Q: What is the target, and where is the site?

A: It is a ubiquinol-cytochrome C chaperone family protein from Geminicoccus, or possibly one domain of it. The modelled site comprises its largely helical N-terminal stretch and a loop near its C-terminus. All structures and binding effects here are computed, not measured.

Q: The target sequence is: MNSSQQGGIVAGLRRLLGGGQRRRMAERLYAEAVERARRPELYARMGVADTPAGRYEMVAWQVLVQLAALGDLGADGRRLGQEIVDRMFLDMDRSLRELGVGDLSVGREMRKLGETWQARTELAERVFPPAGTAVPASAVTELGGFLQKNAGEEGRAVDGPALAEDLFAILAELRGRPIPTPPAAEP

The starting minibinder, 63 residues long, is: SSEPYENPEPFKEFKEELEKVLLIIYFLLKENGVNDPKEIEKILFKVIDIGFDLYEKVMKALQ

Co-folded model of the target and the binder:
């Protein structure tokens, strides 16, 4: 093995190590999002439906808050954010199968989740302010209204404004703590 | 208490040493007839996961 061949192997291993680091960072961040989405007060006090749909809504919004904070880091943060999103969709697929949704129906339900994800991503871009910018009252109203309509079930009151304020507080918390430096994006 | 995320010297040194371990394991796999790039990558990712898990456990014990 000549030194040029070993140099190529070492460069490849460094890329793999960086990818492994990003993968582990995404696992930890997704686990935090899920933990925040399982807080009992969201369901007991704020009225989120304790159904697969309501639980998905809470996980999705915790991930969207993380993506907003990671966006402050540019392309490297967006690449880490995409790993988190990929894990969320894998987890949703697994959850549907564990609920007994048949294989043919899983594909249909995952397509619906992807479409709802896109709409929520667009809303998040409007309501989560840039770092260092105050949350406008219109953002609280728009996000709260969305959550009031989408996180509940018929006949139960959802405190959309409280849910929105919780998400803005978590965004501020994430921006106030040292975020792990993601591995550099490869050219 | 928050994690000592921005203590780069011990973590950087750990990554450099893990890279050397990965190189040893890479050649060990090749020497023993494991040549499928996807299979090698799968094994190396497991080694990386174990290595980082070990690092985190040690750093937690030192907090």
């Amino acid at each position: 093995m000549n030194s040029s061949q070993q140099g190529g192997i070492v460069a490849g291993l460094r890329r793999l190590l960086g990818g492994g680091q990003r993968r582990r960072m995404a696992e930890r961040l997704y686990a935090e999002a899920v933990e925040r989405a399982r807080r009992p007060e969201l369901y007991a006090r704020m009225g989120v439906a304790d159904t697969p749909a309501g639980r998905y809504e809470m996980v999705a919004w915790q991930v969207l808050v993380q993506l907003a904070a990671l966006g402050d880091l540019g392309a490297d943060g967006r690449r880490l954010g995409q790993e988190i999103v990929d894990r969320m969709f894998l987890d949703m697929d697994r959850s549907l199968r564990e609920l007994g949704v048949g294989d043919l129906s899983v594909g249909r339900e995952m397509r619906k989740l992807g479409e709802t994800w896109q709409a929520r991503t667009e809303l998040a871009e409007r309501v989560f302010p840039p770092a260092g910018t105050a949350v406008p009252a219109s953002a609280v109203t728009e996000l709260g209204g969305f959550l009031q309509k989408n996180a509940g079930e018929e006949g139960r009151a959802v405190d959309g404004p409280a849910l929105a304020e919780d998400l803005f507080a978590i965004l501020a918390e994430l921006r106030g703590r040292p975020i792990p430096t993601p591995p550099a994006a490869e050219p | 208490s928050s994690e000592p995320y921005e203590n780069p010297e011990p973590f950087k040194e750990f990554k450099e040493e893990l890279e050397k371990v990965l190189l040893i394991i890479y050649f060990l796999l090749k020497e023993n007839g494991v040549n499928d790039p996807k299979e090698i990558e799968k094994i190396l990712f497991k080694v990386i996961d174990i290595g980082f898990d070990l690092y985190e456990k040690v750093m937690k014990a030192l907090q």

Call the best design so far the parent sequence. What do Phe11Arg and Glu19Gln, in binder helix 1, do to binding?

A: The starting design has no reliable pose, so its contacts are unknown. These substitutions weaken predicted binding. The mutant cannot be placed reliably either, leaving the cause open.

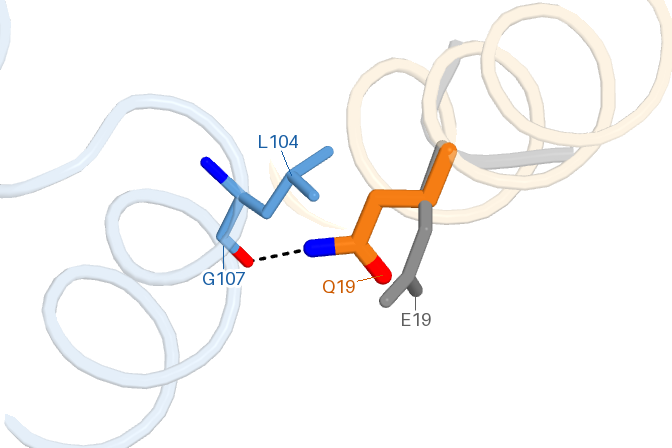
Glu19Gln near target Leu104 and Gly107 (blue), with the old side chain gray, the new one orange, and the old binder overlaid on the new pose. Only one of the repeated predictions is pictured each time, with dashes for its possible hydrogen bonds; the discussion ignores those that don't recur across predictions.

Q: Were the binder to carry Glu19Asp and, in helix 2, Glu56Asn, how would it fare?

A: Likely worse than the parent sequence. Shortening one acid and neutralizing another could cost charge pairing, but the pose stays uncertain.

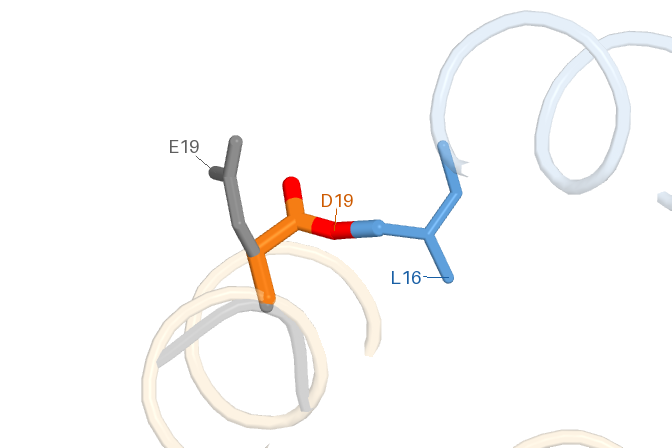
Glu19Asp near target Leu16, with the old binder overlaid on the new pose.

Q: Claim: Leu18Met and Leu22Ile in helix 1, with Phe45Asn and Asp53Arg in helix 2, make a better binder. Agree or disagree?

A: Disagree; it is predicted to bind worse. Losing an aromatic ring or reversing a charge might matter, but neither is isolated.

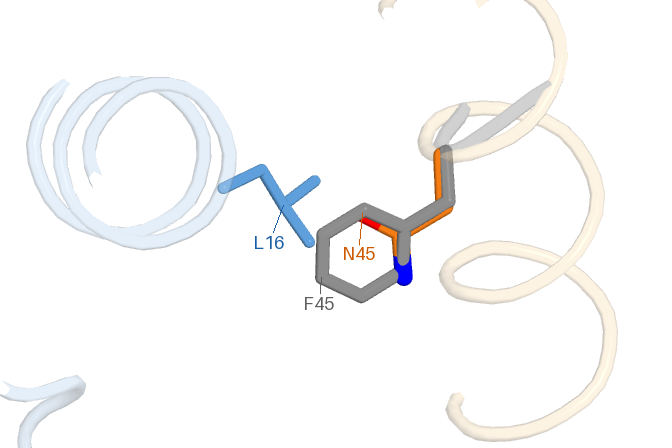
Phe45Asn near target Leu16, with the old binder overlaid on the new pose.

Q: Evaluate Phe45Glu with Phe52Trp, both in helix 2.

A: This mutant probably underperforms the parent sequence. One ring becomes an acid and the other grows, with no dependable pose to explain the loss.

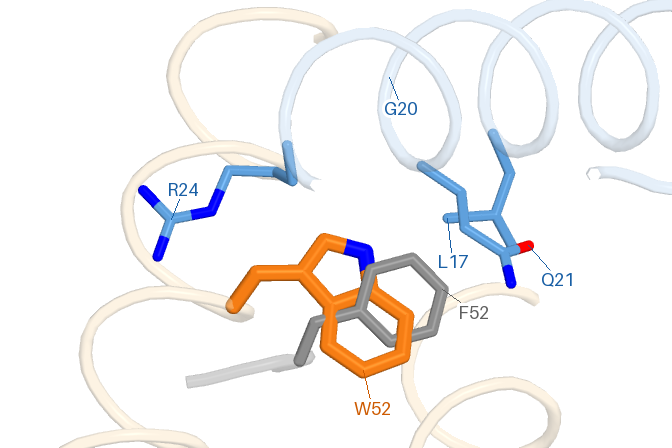
Phe52Trp with target Leu17, Gly20, Gln21 and Arg24.

Q: What does Asp53Glu alone do?

A: Nothing notable; predicted binding holds steady, perhaps because the charge is preserved. Asp53 stays.

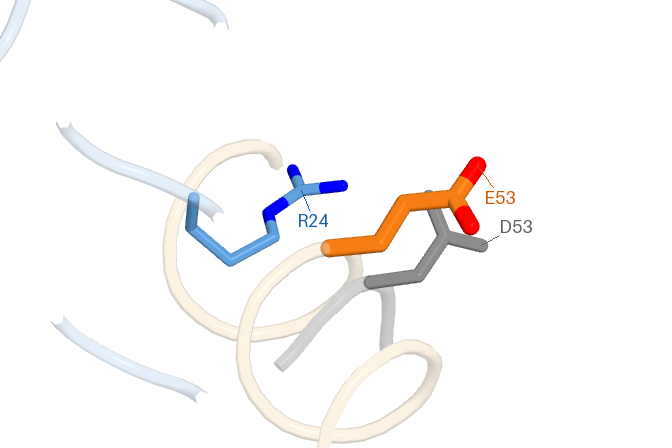
Asp53Glu with target Arg24.

Q: How would the binder fare with Leu22Ile and Leu23Trp in helix 1?

A: Likely worse. Isoleucine favors helices less than leucine, and tryptophan is much bulkier, though contacts cannot confirm either explanation.

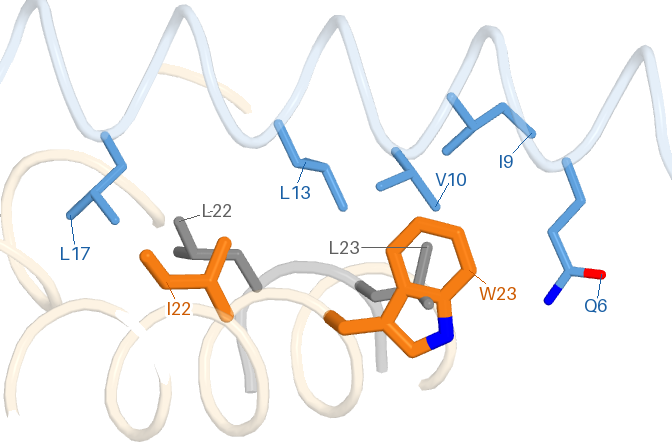
Leu23Trp and Leu22Ile with target Gln6, Ile9, Val10, Leu13 and Leu17.

Q: Claim: Phe11His, Leu22Lys and Phe27Tyr in helix 1, plus Glu41Phe in helix 2, improve binding. Agree?

A: Disagree; computed binding is worse. Making helix 1 more polar may spoil a hydrophobic surface, but the pose is unresolved.

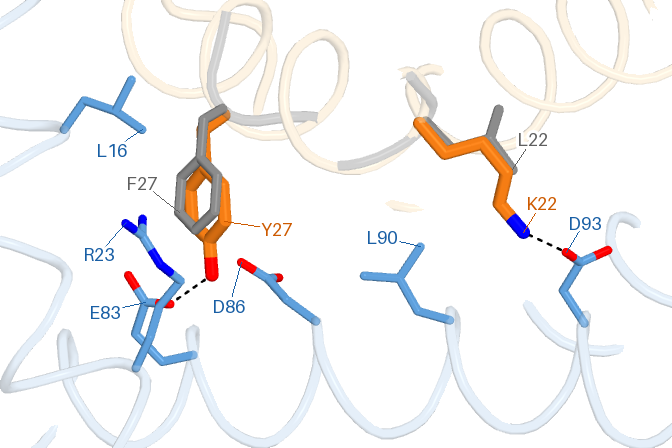
Phe27Tyr and Leu22Lys with target Leu16, Arg23, Glu83, Asp86, Leu90 and Asp93, the old binder overlaid on the new pose.

Q: Evaluate Glu19Trp by itself.

A: It probably underperforms the parent sequence. Every mutant replacing Glu19 ranks lower, suggesting that both its charge and its reach matter, although only this one isolates the position.

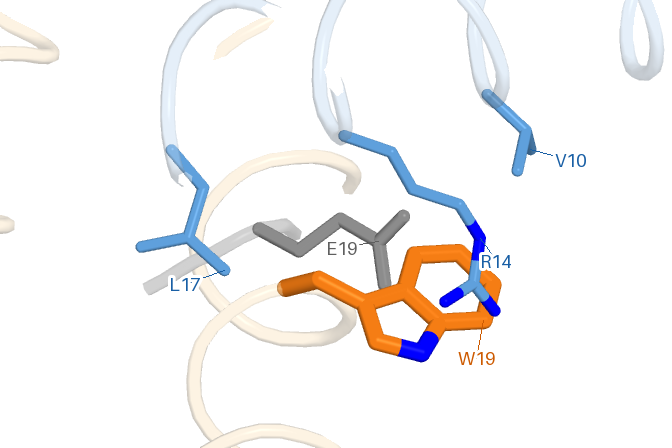
Glu19Trp with target Val10, Arg14 and Leu17.

Q: What do Glu6Ala, in the binder's opening loop, and Pro10Ala, in helix 1, do?

A: They strengthen predicted binding, and this mutant becomes the parent sequence. A credible pose emerges, yet neither alanine consistently touches the target. The benefit may be indirect, through helix formation or loop shape, and cannot be assigned to either substitution.

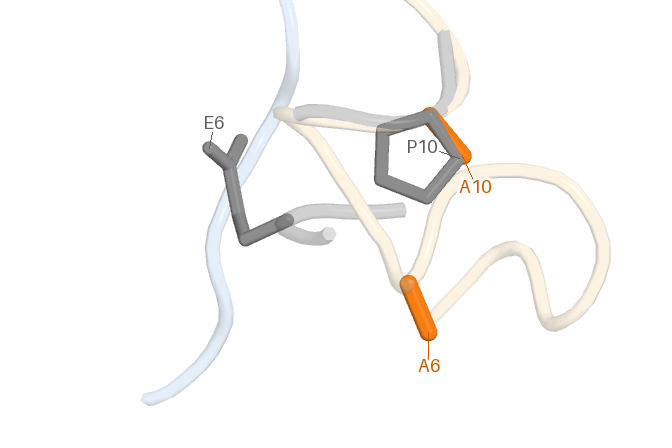
Glu6Ala and Pro10Ala, with the old binder overlaid on the new pose.

Q: Binder Lys30, in helix 1, makes no lasting target contact. How would Lys30Arg fare?

A: Likely on par with the parent sequence, so it is not kept. Arginine preserves the charge and also finds no partner. A salt bridge appears between binder Asp53 and target Arg24, without evident benefit.

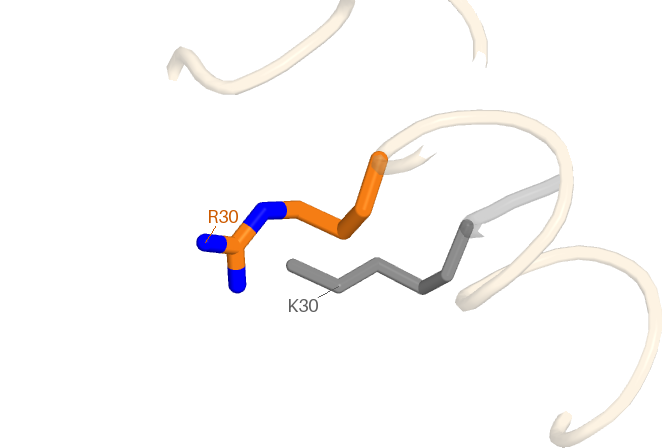
Lys30Arg, with no target residue close enough to draw.

Q: Binder Lys60, in helix 2, also lacks a steady contact. Claim: Lys60Glu binds better. Agree?

A: Agree, it is predicted to, and it joins the parent sequence. Glu60 forms a salt bridge with target Arg28. The reversal plausibly turns repulsion from this arginine-rich region into attraction.

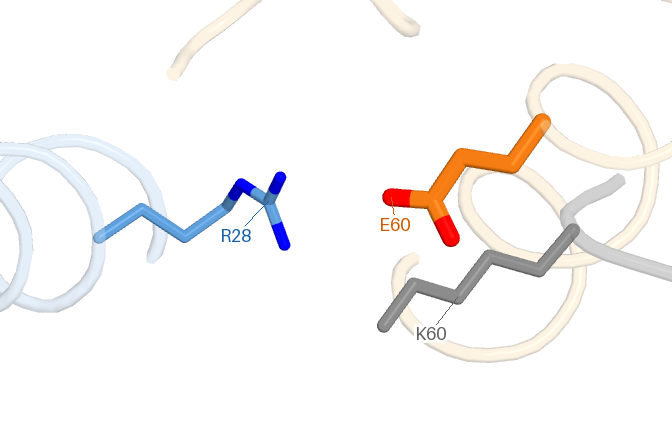
Lys60Glu with target Arg28.

Q: Binder Lys15, in helix 1, rests against target Gln21 and hydrogen-bonds to it, while binder Phe45 lies against target Leu16, Gly20 and Arg23. Evaluate Lys15Leu with Phe45Glu.

A: The mutant probably matches the parent sequence and is set aside. Leu15 meets target Leu17 instead, Glu45 retains only target Leu16, and binder Phe52 loses target Leu17. New hydrophobic packing may offset the losses.

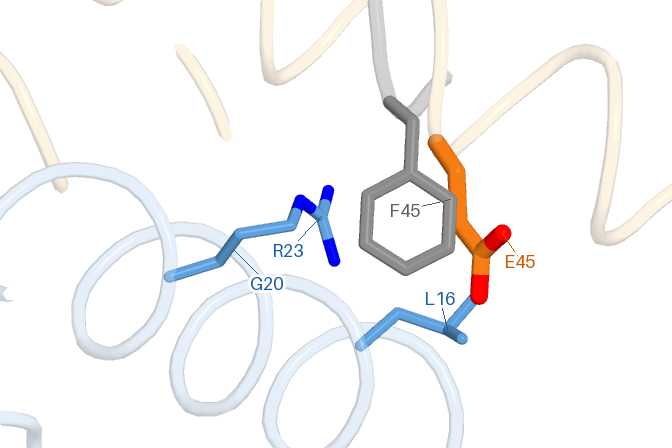
Phe45Glu with target Leu16, Gly20 and Arg23.

Q: Ser2, in the binder's opening loop, only grazes target Met25 and Glu32. What does Ser2Leu do?

A: It greatly strengthens predicted binding and is carried forward. Leu2 nestles against target Arg28, Leu29 and Ile179. Its larger, nonpolar side chain probably anchors the binder's tip where the target's helix and C-terminal loop meet.

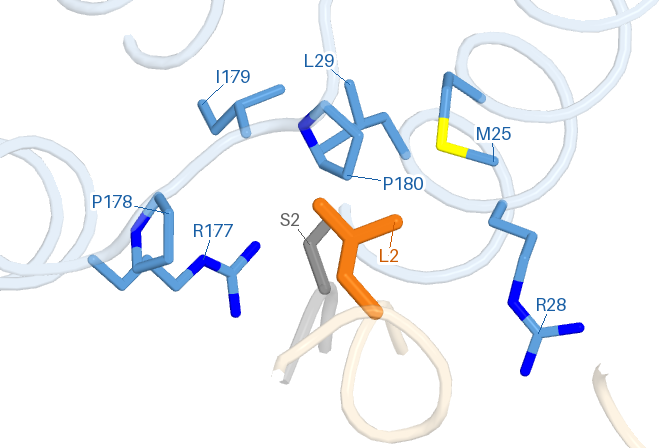
Ser2Leu with target Met25, Arg28, Leu29 and Arg177 through Pro180.

Q: Binder Leu18 sits against target Leu17. How would Leu18Met fare alone?

A: Likely on par, and the parent sequence stands. Methionine touches the same leucine, so either hydrophobic side chain seems adequate.

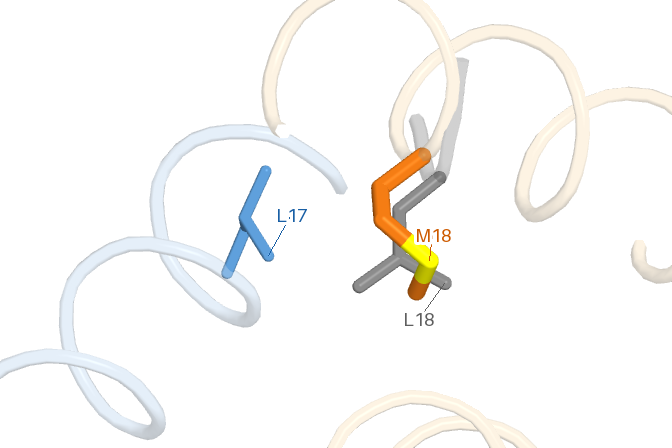
Leu18Met with target Leu17.

Q: Binder Leu2 and Phe45 pack as described, Pro4 in the loop brushes target Arg28, and Gly51 in helix 2 has no stable contact. Claim: Leu2Ser, Pro4Leu, Phe45Glu and Gly51Ala together improve binding. Agree?

A: Disagree; predicted binding is far worse, and the mutant is dropped. Ser2 has no steady partner, Leu4 merely skims target Gln21, and Glu45 keeps only target Leu16. Binder Tyr5 gains packing against target Gln21, but the binder loses Ser1's backbone hydrogen bond to target Arg28, Phe11's contact with target Pro180 and Asp49's salt bridge to target Arg24. Given Ser2Leu's effect alone, removing that anchor probably explains much of the decline, though the other substitutions may contribute.

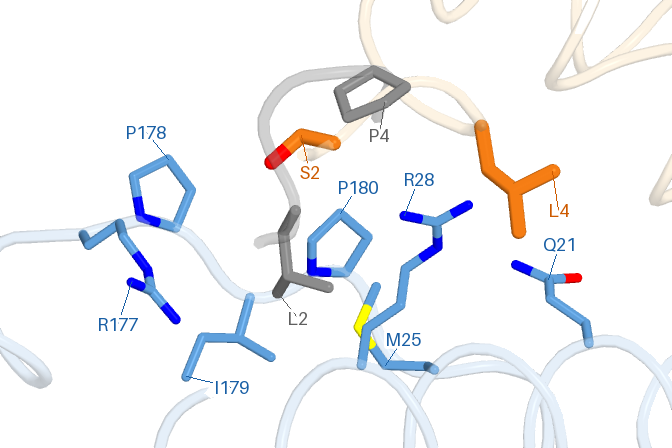
Leu2Ser and Pro4Leu with target Gln21, Met25, Arg28 and Arg177 through Pro180.

Q: Binder Lys15 now touches target Leu17, as does binder Leu18, and still hydrogen-bonds to target Gln21. Ile50 and Lys57, in binder helix 2, have no persistent target contacts. Evaluate Lys15Leu, Leu18Met, Ile50Lys and Lys57Glu together.

A: This mutant probably outperforms the parent sequence, and replaces it. Leu15 and Met18 both press against target Leu17, joined by binder Leu22, while binder Leu2 gains a backbone hydrogen bond to target Glu32. Lys50 and Glu57 do not engage the target. A more hydrophobic surround for Leu17 may help, as may a polar residue at position 50, but no single substitution can take the credit.

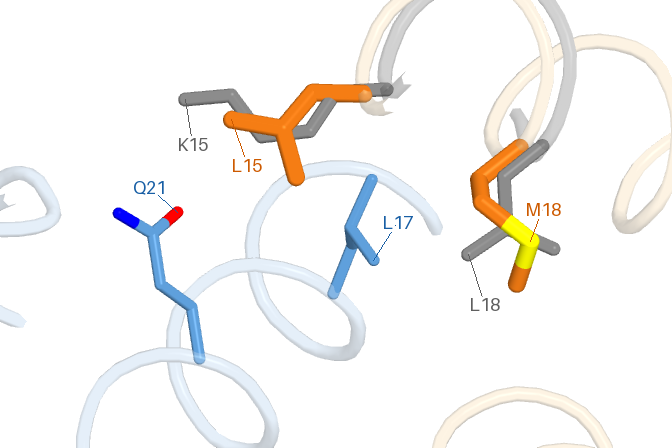
Lys15Leu and Leu18Met with target Leu17 and Gln21.

Q: Which design is best overall?

A: That mutant, with a confidently modelled interface and far better predicted binding than the start. It carries Ser2Leu, Glu6Ala, Pro10Ala, Lys15Leu, Leu18Met, Ile50Lys, Lys57Glu and Lys60Glu.

Its sequence is: SLEPYANPEAFKEFLEEMEKVLLIIYFLLKENGVNDPKEIEKILFKVIDKGFDLYEEVMEALQ

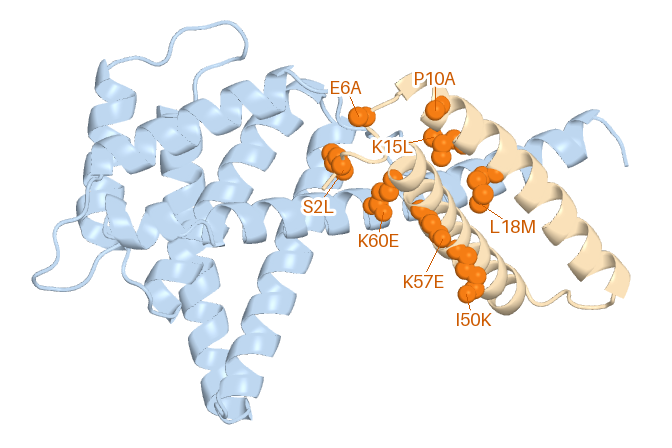
The final complex, with the target pale blue, the binder pale orange and side chains that differ from the start as orange spheres.

Q: What does this target want from a binder?

A: The predictions favor a hydrophobic anchor at binder position 2, with leucine against target Leu29, Arg177 and Ile179, supported by the binder's aromatic Tyr5 and Phe11 on target Pro180. They also favor a nonpolar face, from binder positions 15, 18, 22, 23, 44, 45, 48 and 52, covering target Leu13, Leu16 and Leu17. Binder Tyr26 and Phe27 extend that face to target Ile9.

Acids suit the target's arginines: binder Glu19 pairs with Arg14, binder Asp49, Asp53 and Glu56 with Arg24, and binder Glu56 and Glu60 with Arg28. Away from the interface, alanines at binder positions 6 and 10 are favored as a pair.

The predictions argue against serine at binder position 2, tryptophan at 19 and lysine at 60. More tentatively, because those substitutions come in groups, they discourage tryptophan at 23 or 52 and removing the acids at 53 or 56.